Substitutions in a minibinder against pantothenate synthetase

Target, pantothenate synthetase: MRLMMKFTIPVEKGNEAERDGTLVKAIAGLIEEVKAEASYFALEDGKRMGIIIFEETDQARMPKLNEPLFAALNASIEIQPVLTADDLQRAL

Starting binder, 67 residues: RPIYTERELLDAGRDIALHQLDYFGPENLRYEVTQTADGEVRTRDFVLYSRADGRPRLIVRVTFIPD

The binder's first helix lies against a helical stretch of the target from Gln59 to Phe70, while its third strand pairs with the target strand at Ile77 and Ile79. Its opening loop lies near target Met1 and Asp87. All structures and binding outcomes here are computed predictions, not measurements. Each design alters the parent sequence, meaning the best binder so far.

1. Would Ile59→Phe hurt the binder's grip on the target? Result: Yes, it is predicted to weaken binding. Either residue pairs through its backbone with target Ile77 and Ile79 and touches Glu78. The ring may shift the fit, since binder Leu58 gains target Phe70 while the binder's helix loses contacts, including its hydrogen bond to target Asn66.

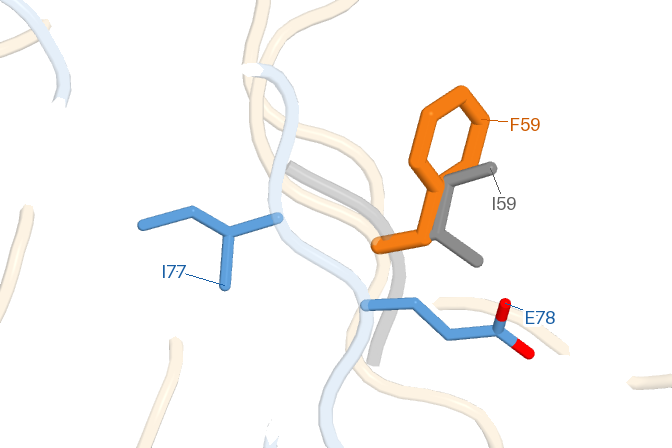
Ile59→Phe beside target Ile77 and Glu78, with the old side chain gray, the new one orange and target residues blue. Here and below, any dashes link polar atoms that lie close in one sampled model; the description keeps to bonds found in a majority of the models.

2. Would Tyr4→Ile bind more weakly than the parent sequence, or more strongly? Result: More weakly, the prediction says. The loop tyrosine rests against target Met1, which isoleucine only grazes, and binder Leu9 loses Met1 too. A broad ring probably covers that flexible side chain better.

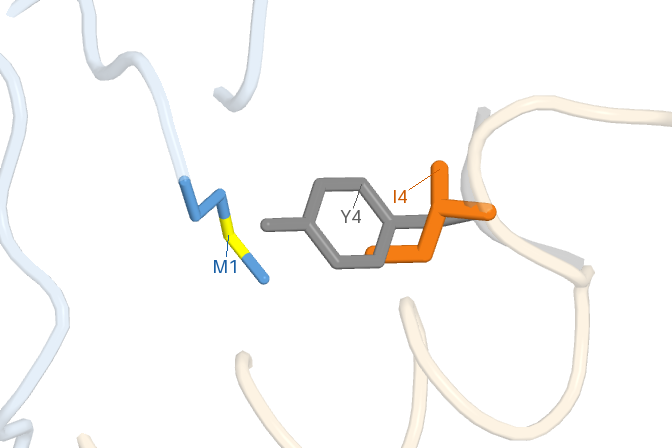
Tyr4→Ile beside target Met1.

3. With Tyr23→Lys, Val60→Ala and Arg61→Met, does the binder hold on any differently? Result: Yes, its predicted hold is far weaker. No reliable bound arrangement emerges. The substitutions remove a ring lying against target Glu67 and Phe70, trim a side chain near target Ile79, and remove the charge pairing with target Glu78. Their effects cannot be separated.

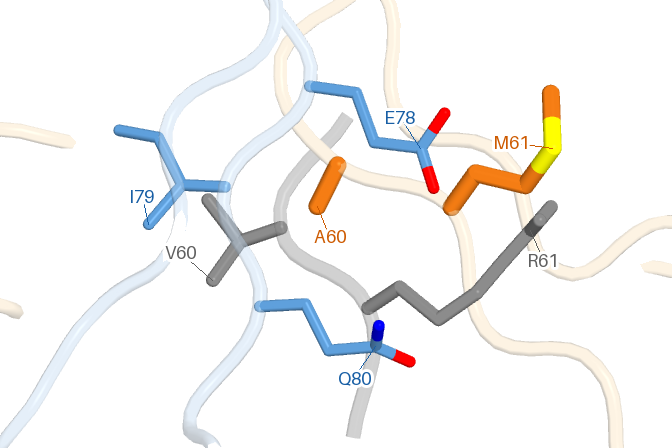
Arg61→Met and Val60→Ala laid onto the parent's pose, near target Glu78, Ile79 and Gln80.

4. Does binding get worse or better with Phe24→Val? Result: Better, according to the model. Valine gives up the ring's contact with target Phe70 and just brushes Glu67. The smaller residue may let the helix resettle: binder Gln20 now reaches target Phe70, and binder Tyr23 trades Phe70 for Pro63. Binder Tyr4 also gains a hydrogen bond to the backbone of target Arg2. This design becomes the parent sequence.

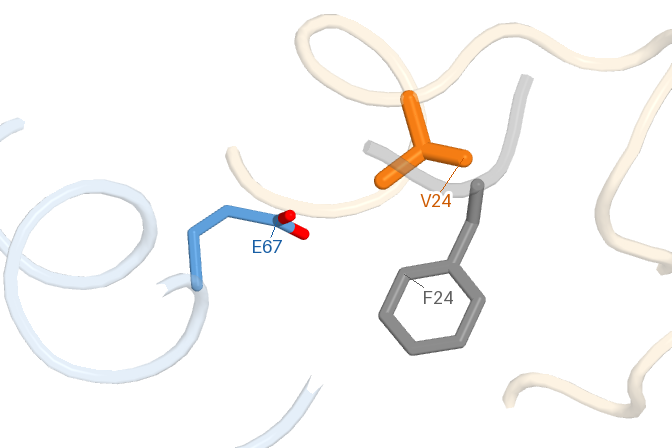
Phe24→Val near target Glu67, with the old binder laid onto the new pose.

5. What happens to binding with Leu58→Arg? Result: It is predicted to fall sharply. Arginine keeps leucine's contacts with target Ile77 and Ile79 and reaches Asn66, but it brings a charge into a nonpolar patch, which is probably costly. Nearby, binder Arg55 and Arg57 lose hydrogen bonds to target Ser76 and Ala75, respectively.

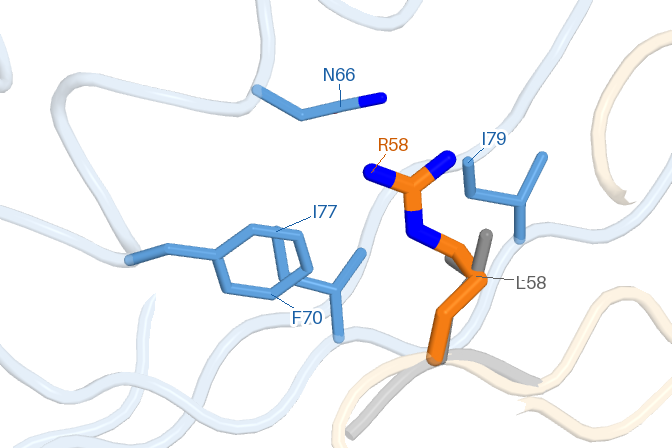
Leu58→Arg among target Asn66, Phe70, Ile77 and Ile79.

6. Would Pro56→Gln, Arg57→Tyr and Arg61→Val hurt the grip? Result: Yes, predicted binding weakens greatly. The model cannot place this binder with confidence. In the parent, Pro56 hydrogen-bonds through its backbone to target Ser76, Arg57 bonds to target Asn74 and Ala75, and Arg61 forms a salt bridge with target Glu78. Neither tyrosine nor valine reproduces arginine's charged tip, though no single substitution can be blamed.

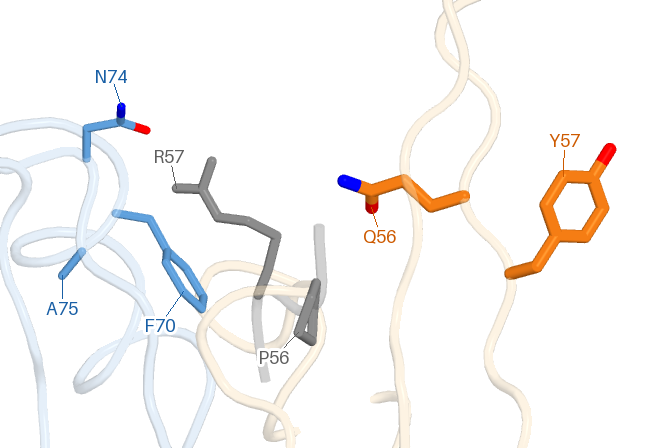
Arg57→Tyr and Pro56→Gln laid onto the parent's pose, near target Phe70, Asn74 and Ala75.

7. Would Ala12→Ser bind more weakly or more strongly? Result: Far more weakly, in the prediction. Alanine sits against target Met1, whereas the serine design has no dependable docked position. A hydroxyl may suit that nonpolar contact poorly, and serine also favors helices less than alanine does.

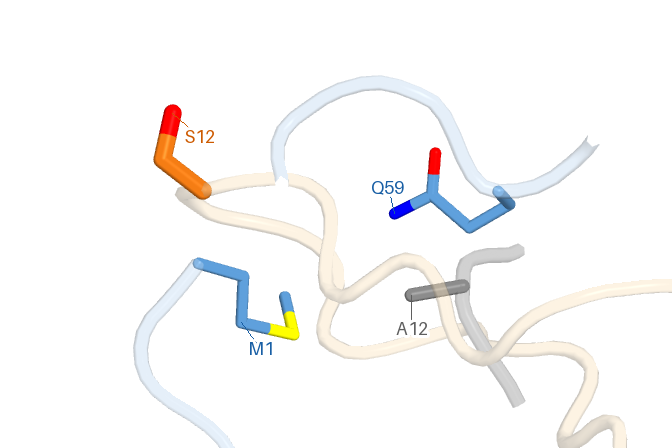
Ala12→Ser laid onto the parent's pose, near target Met1 and Gln59.

8. With Pro2→Val, Gln20→Phe and Ile59→Thr, does the binder hold on differently? Result: Yes, it is expected to hold on better. Binder Phe20 gives up glutamine's hydrogen bonds to target Asn66 and Glu67 but spreads across Met62, Pro63, Asn66 and Phe70, a largely nonpolar surface suited to a ring. Binder Tyr23 gains a hydrogen bond to target Glu67, and binder Val24 reaches target Phe70. On the binder's strand, Thr59 keeps the backbone pairing but leaves target Glu78, while Val2 in its loop makes no lasting contact. The gain belongs to the substitutions as a set, and all are carried forward.

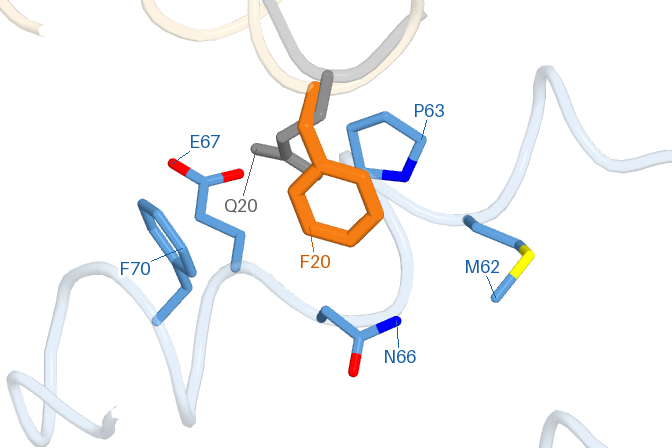
Gln20→Phe among target Met62, Pro63, Asn66, Glu67 and Phe70.

9. Does binding get worse or better with Ile3→Leu? Result: Neither, by the prediction. Isoleucine touches target Leu83 and Asp87, while leucine meets Ala91 instead. One modest contact patch seems to replace another, and the parent keeps isoleucine.

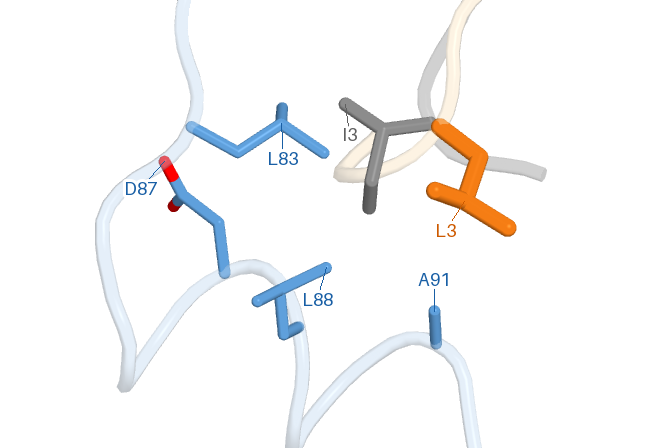
Ile3→Leu near target Leu83, Asp87, Leu88 and Ala91.

10. What happens to binding with Arg61→Asn? Result: It is predicted to stay put. In this parent, Arg61 has already lost its salt bridge with target Glu78. Its remaining backbone hydrogen bond to target Ile79 is one that asparagine also makes. Arginine stays.

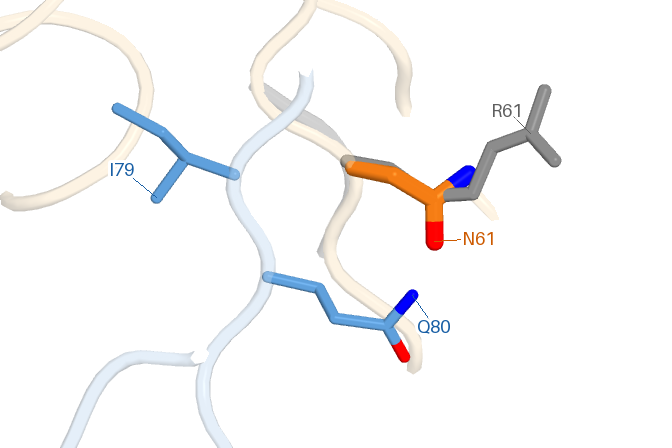
Arg61→Asn near target Ile79 and Gln80.

11. Would Pro56→Val hurt the grip? Result: No, modeled binding holds steady. Either loop residue hydrogen-bonds to target Ser76 through its backbone, so the proline ring appears dispensable. The parent is unchanged.

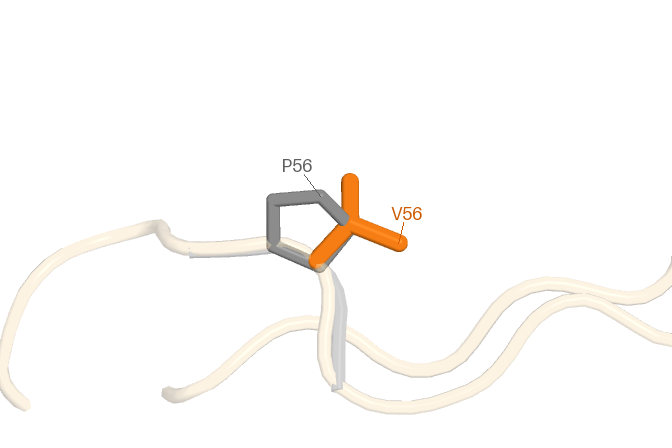
Pro56→Val, with no target residue close enough to be drawn.

12. Would a design with Ile3→Glu, Phe20→Ile and Leu29→Ile bind more weakly or more strongly? Result: Much more weakly, the model suggests. It finds no trustworthy complex. Glutamate could be repelled by target Asp87, isoleucine lacks the ring that spans target Met62, Pro63, Asn66 and Phe70, and reshaping binder Leu29 may disturb its own contact with Phe70. Any of these could contribute.

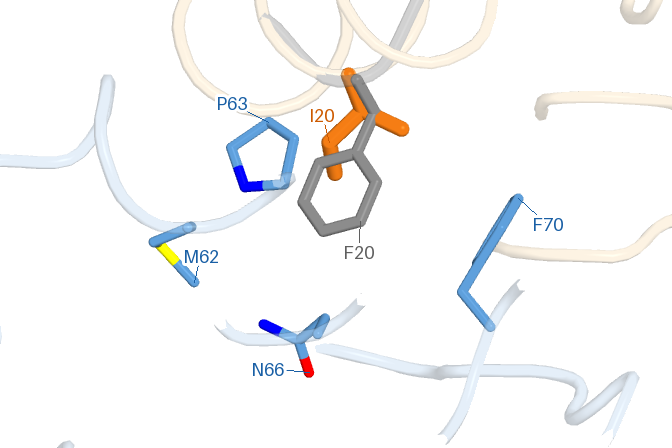
Phe20→Ile laid onto the parent's pose, near target Met62, Pro63, Asn66 and Phe70.

13. With Tyr4→Asp, Leu9→Met and Val62→Tyr, does the hold change? Result: Yes, the binder is predicted to lose much of it. Binder positions 9 and 62 still touch target Pro81, but aspartate forfeits tyrosine's contacts with target Met1, Arg2 and Leu83. Neighboring binder Ile3 also leaves target Leu83 and Asp87. A loosened loop is a plausible cause, consistent with design 2, though the other substitutions may matter.

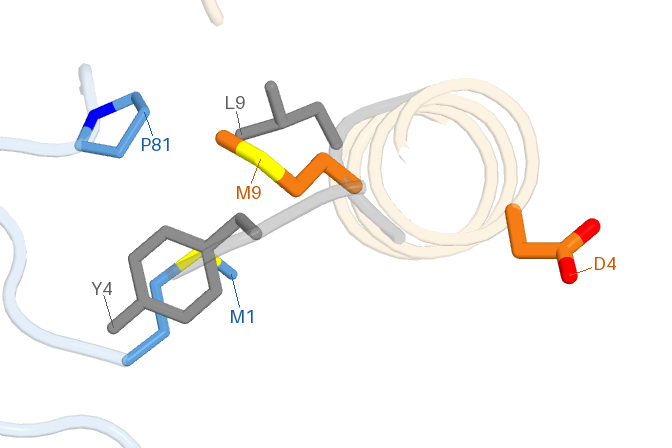
Tyr4→Asp and Leu9→Met near target Met1 and Pro81, with the old binder laid onto the new pose.

14. Does binding get worse or better with Arg1→Lys? Result: Most likely neither, as modeled. Arginine leans on target Ala91, while lysine only skims Arg90 and Ala91. The charge is conserved, and this terminal contact probably contributes little. Arginine is retained.

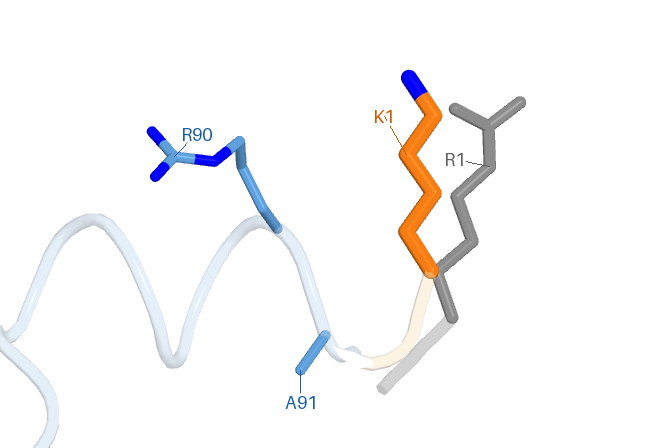
Arg1→Lys near target Arg90 and Ala91.

15. What happens to binding with Tyr4→Ser, His19→Arg and Arg57→Leu? Result: The prediction is a steep drop. Serine loses tyrosine's hold on target Met1, Arg2 and Leu83, and the new Arg19 misses target Pro63. Binder Leu57 keeps the strand pairing and touches target Phe70, but cannot make arginine's hydrogen bonds to Asn74 and the backbone of Phe70 and Ala75. Binder Arg61 regains its salt bridge with target Glu78, apparently too little to offset the combined losses.

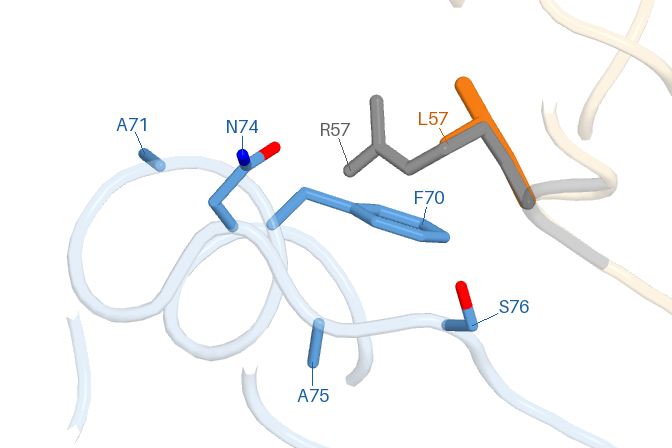
Arg57→Leu near target Phe70, Ala71, Asn74, Ala75 and Ser76.

16. Would His19→Leu hurt the grip? Result: No, binding is expected to stay about the same. Leucine covers target Gln59, Ala60 and Pro63 just as histidine does, suggesting that fit matters more here than polarity. Histidine remains in the parent.

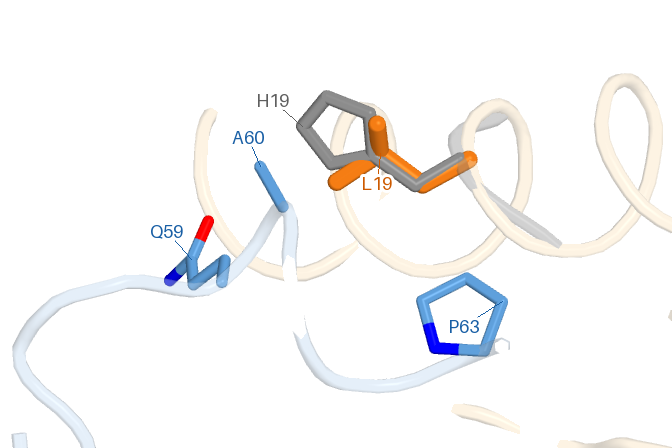
His19→Leu beside target Gln59, Ala60 and Pro63.

17. Would Val24→Phe bind more weakly or more strongly? Result: More strongly, the model predicts. Valine touches only target Phe70, whereas the ring also reaches Pro63 and Glu67. This reverses design 4, so the preference evidently depends on the surrounding sequence. Binder Phe20, about a helical turn away, may now position the helix to suit the larger residue. The substitution is kept.

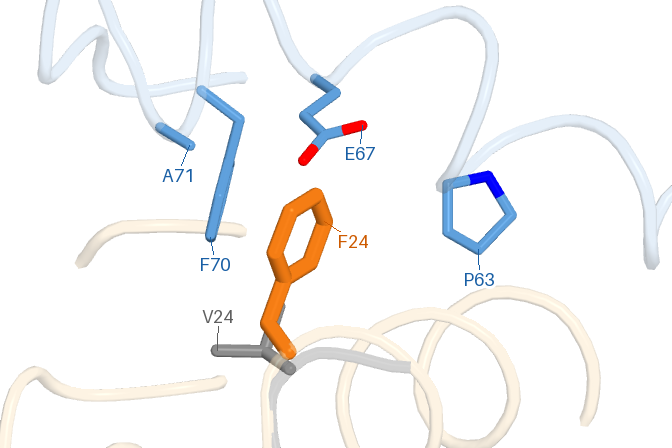
Val24→Phe among target Pro63, Glu67, Phe70 and Ala71.

Design 17 is the best overall, with a confidently modeled interface and far better predicted binding than the start. Its net substitutions are Pro2→Val, Gln20→Phe and Ile59→Thr.

Final binder: RVIYTERELLDAGRDIALHFLDYFGPENLRYEVTQTADGEVRTRDFVLYSRADGRPRLTVRVTFIPD

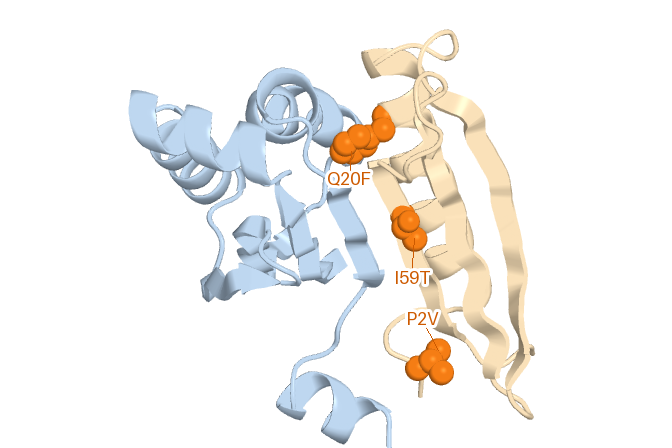
The whole final complex, with the target pale blue, the binder pale orange and side chains that differ from the start as orange spheres.

What does this target want from a binder? The predictions favor aromatic coverage of its helix between Met62 and Phe70, supplied by binder Phe20, Tyr23 and Phe24. The ring at 24 is favored only in the later sequence containing Phe20, so these positions are best judged together. Binder position 19 accepts histidine or leucine.

Along the target strand, the predictions favor backbone pairing through binder positions 57, 59 and 61, with nonpolar Leu58 against target Ile77 and Ile79. Binder Arg57 appears worth keeping for its hydrogen bonds around target Asn74, although it is only ever replaced alongside other residues. Around target Met1, they favor binder Tyr4's broad ring and small, nonpolar Ala12. Binder positions 1, 3, 56 and 61 tolerate the single substitutions tried.

The predictions argue against arginine at binder position 58, serine at 12, phenylalanine at 59 and smaller side chains in place of Tyr4.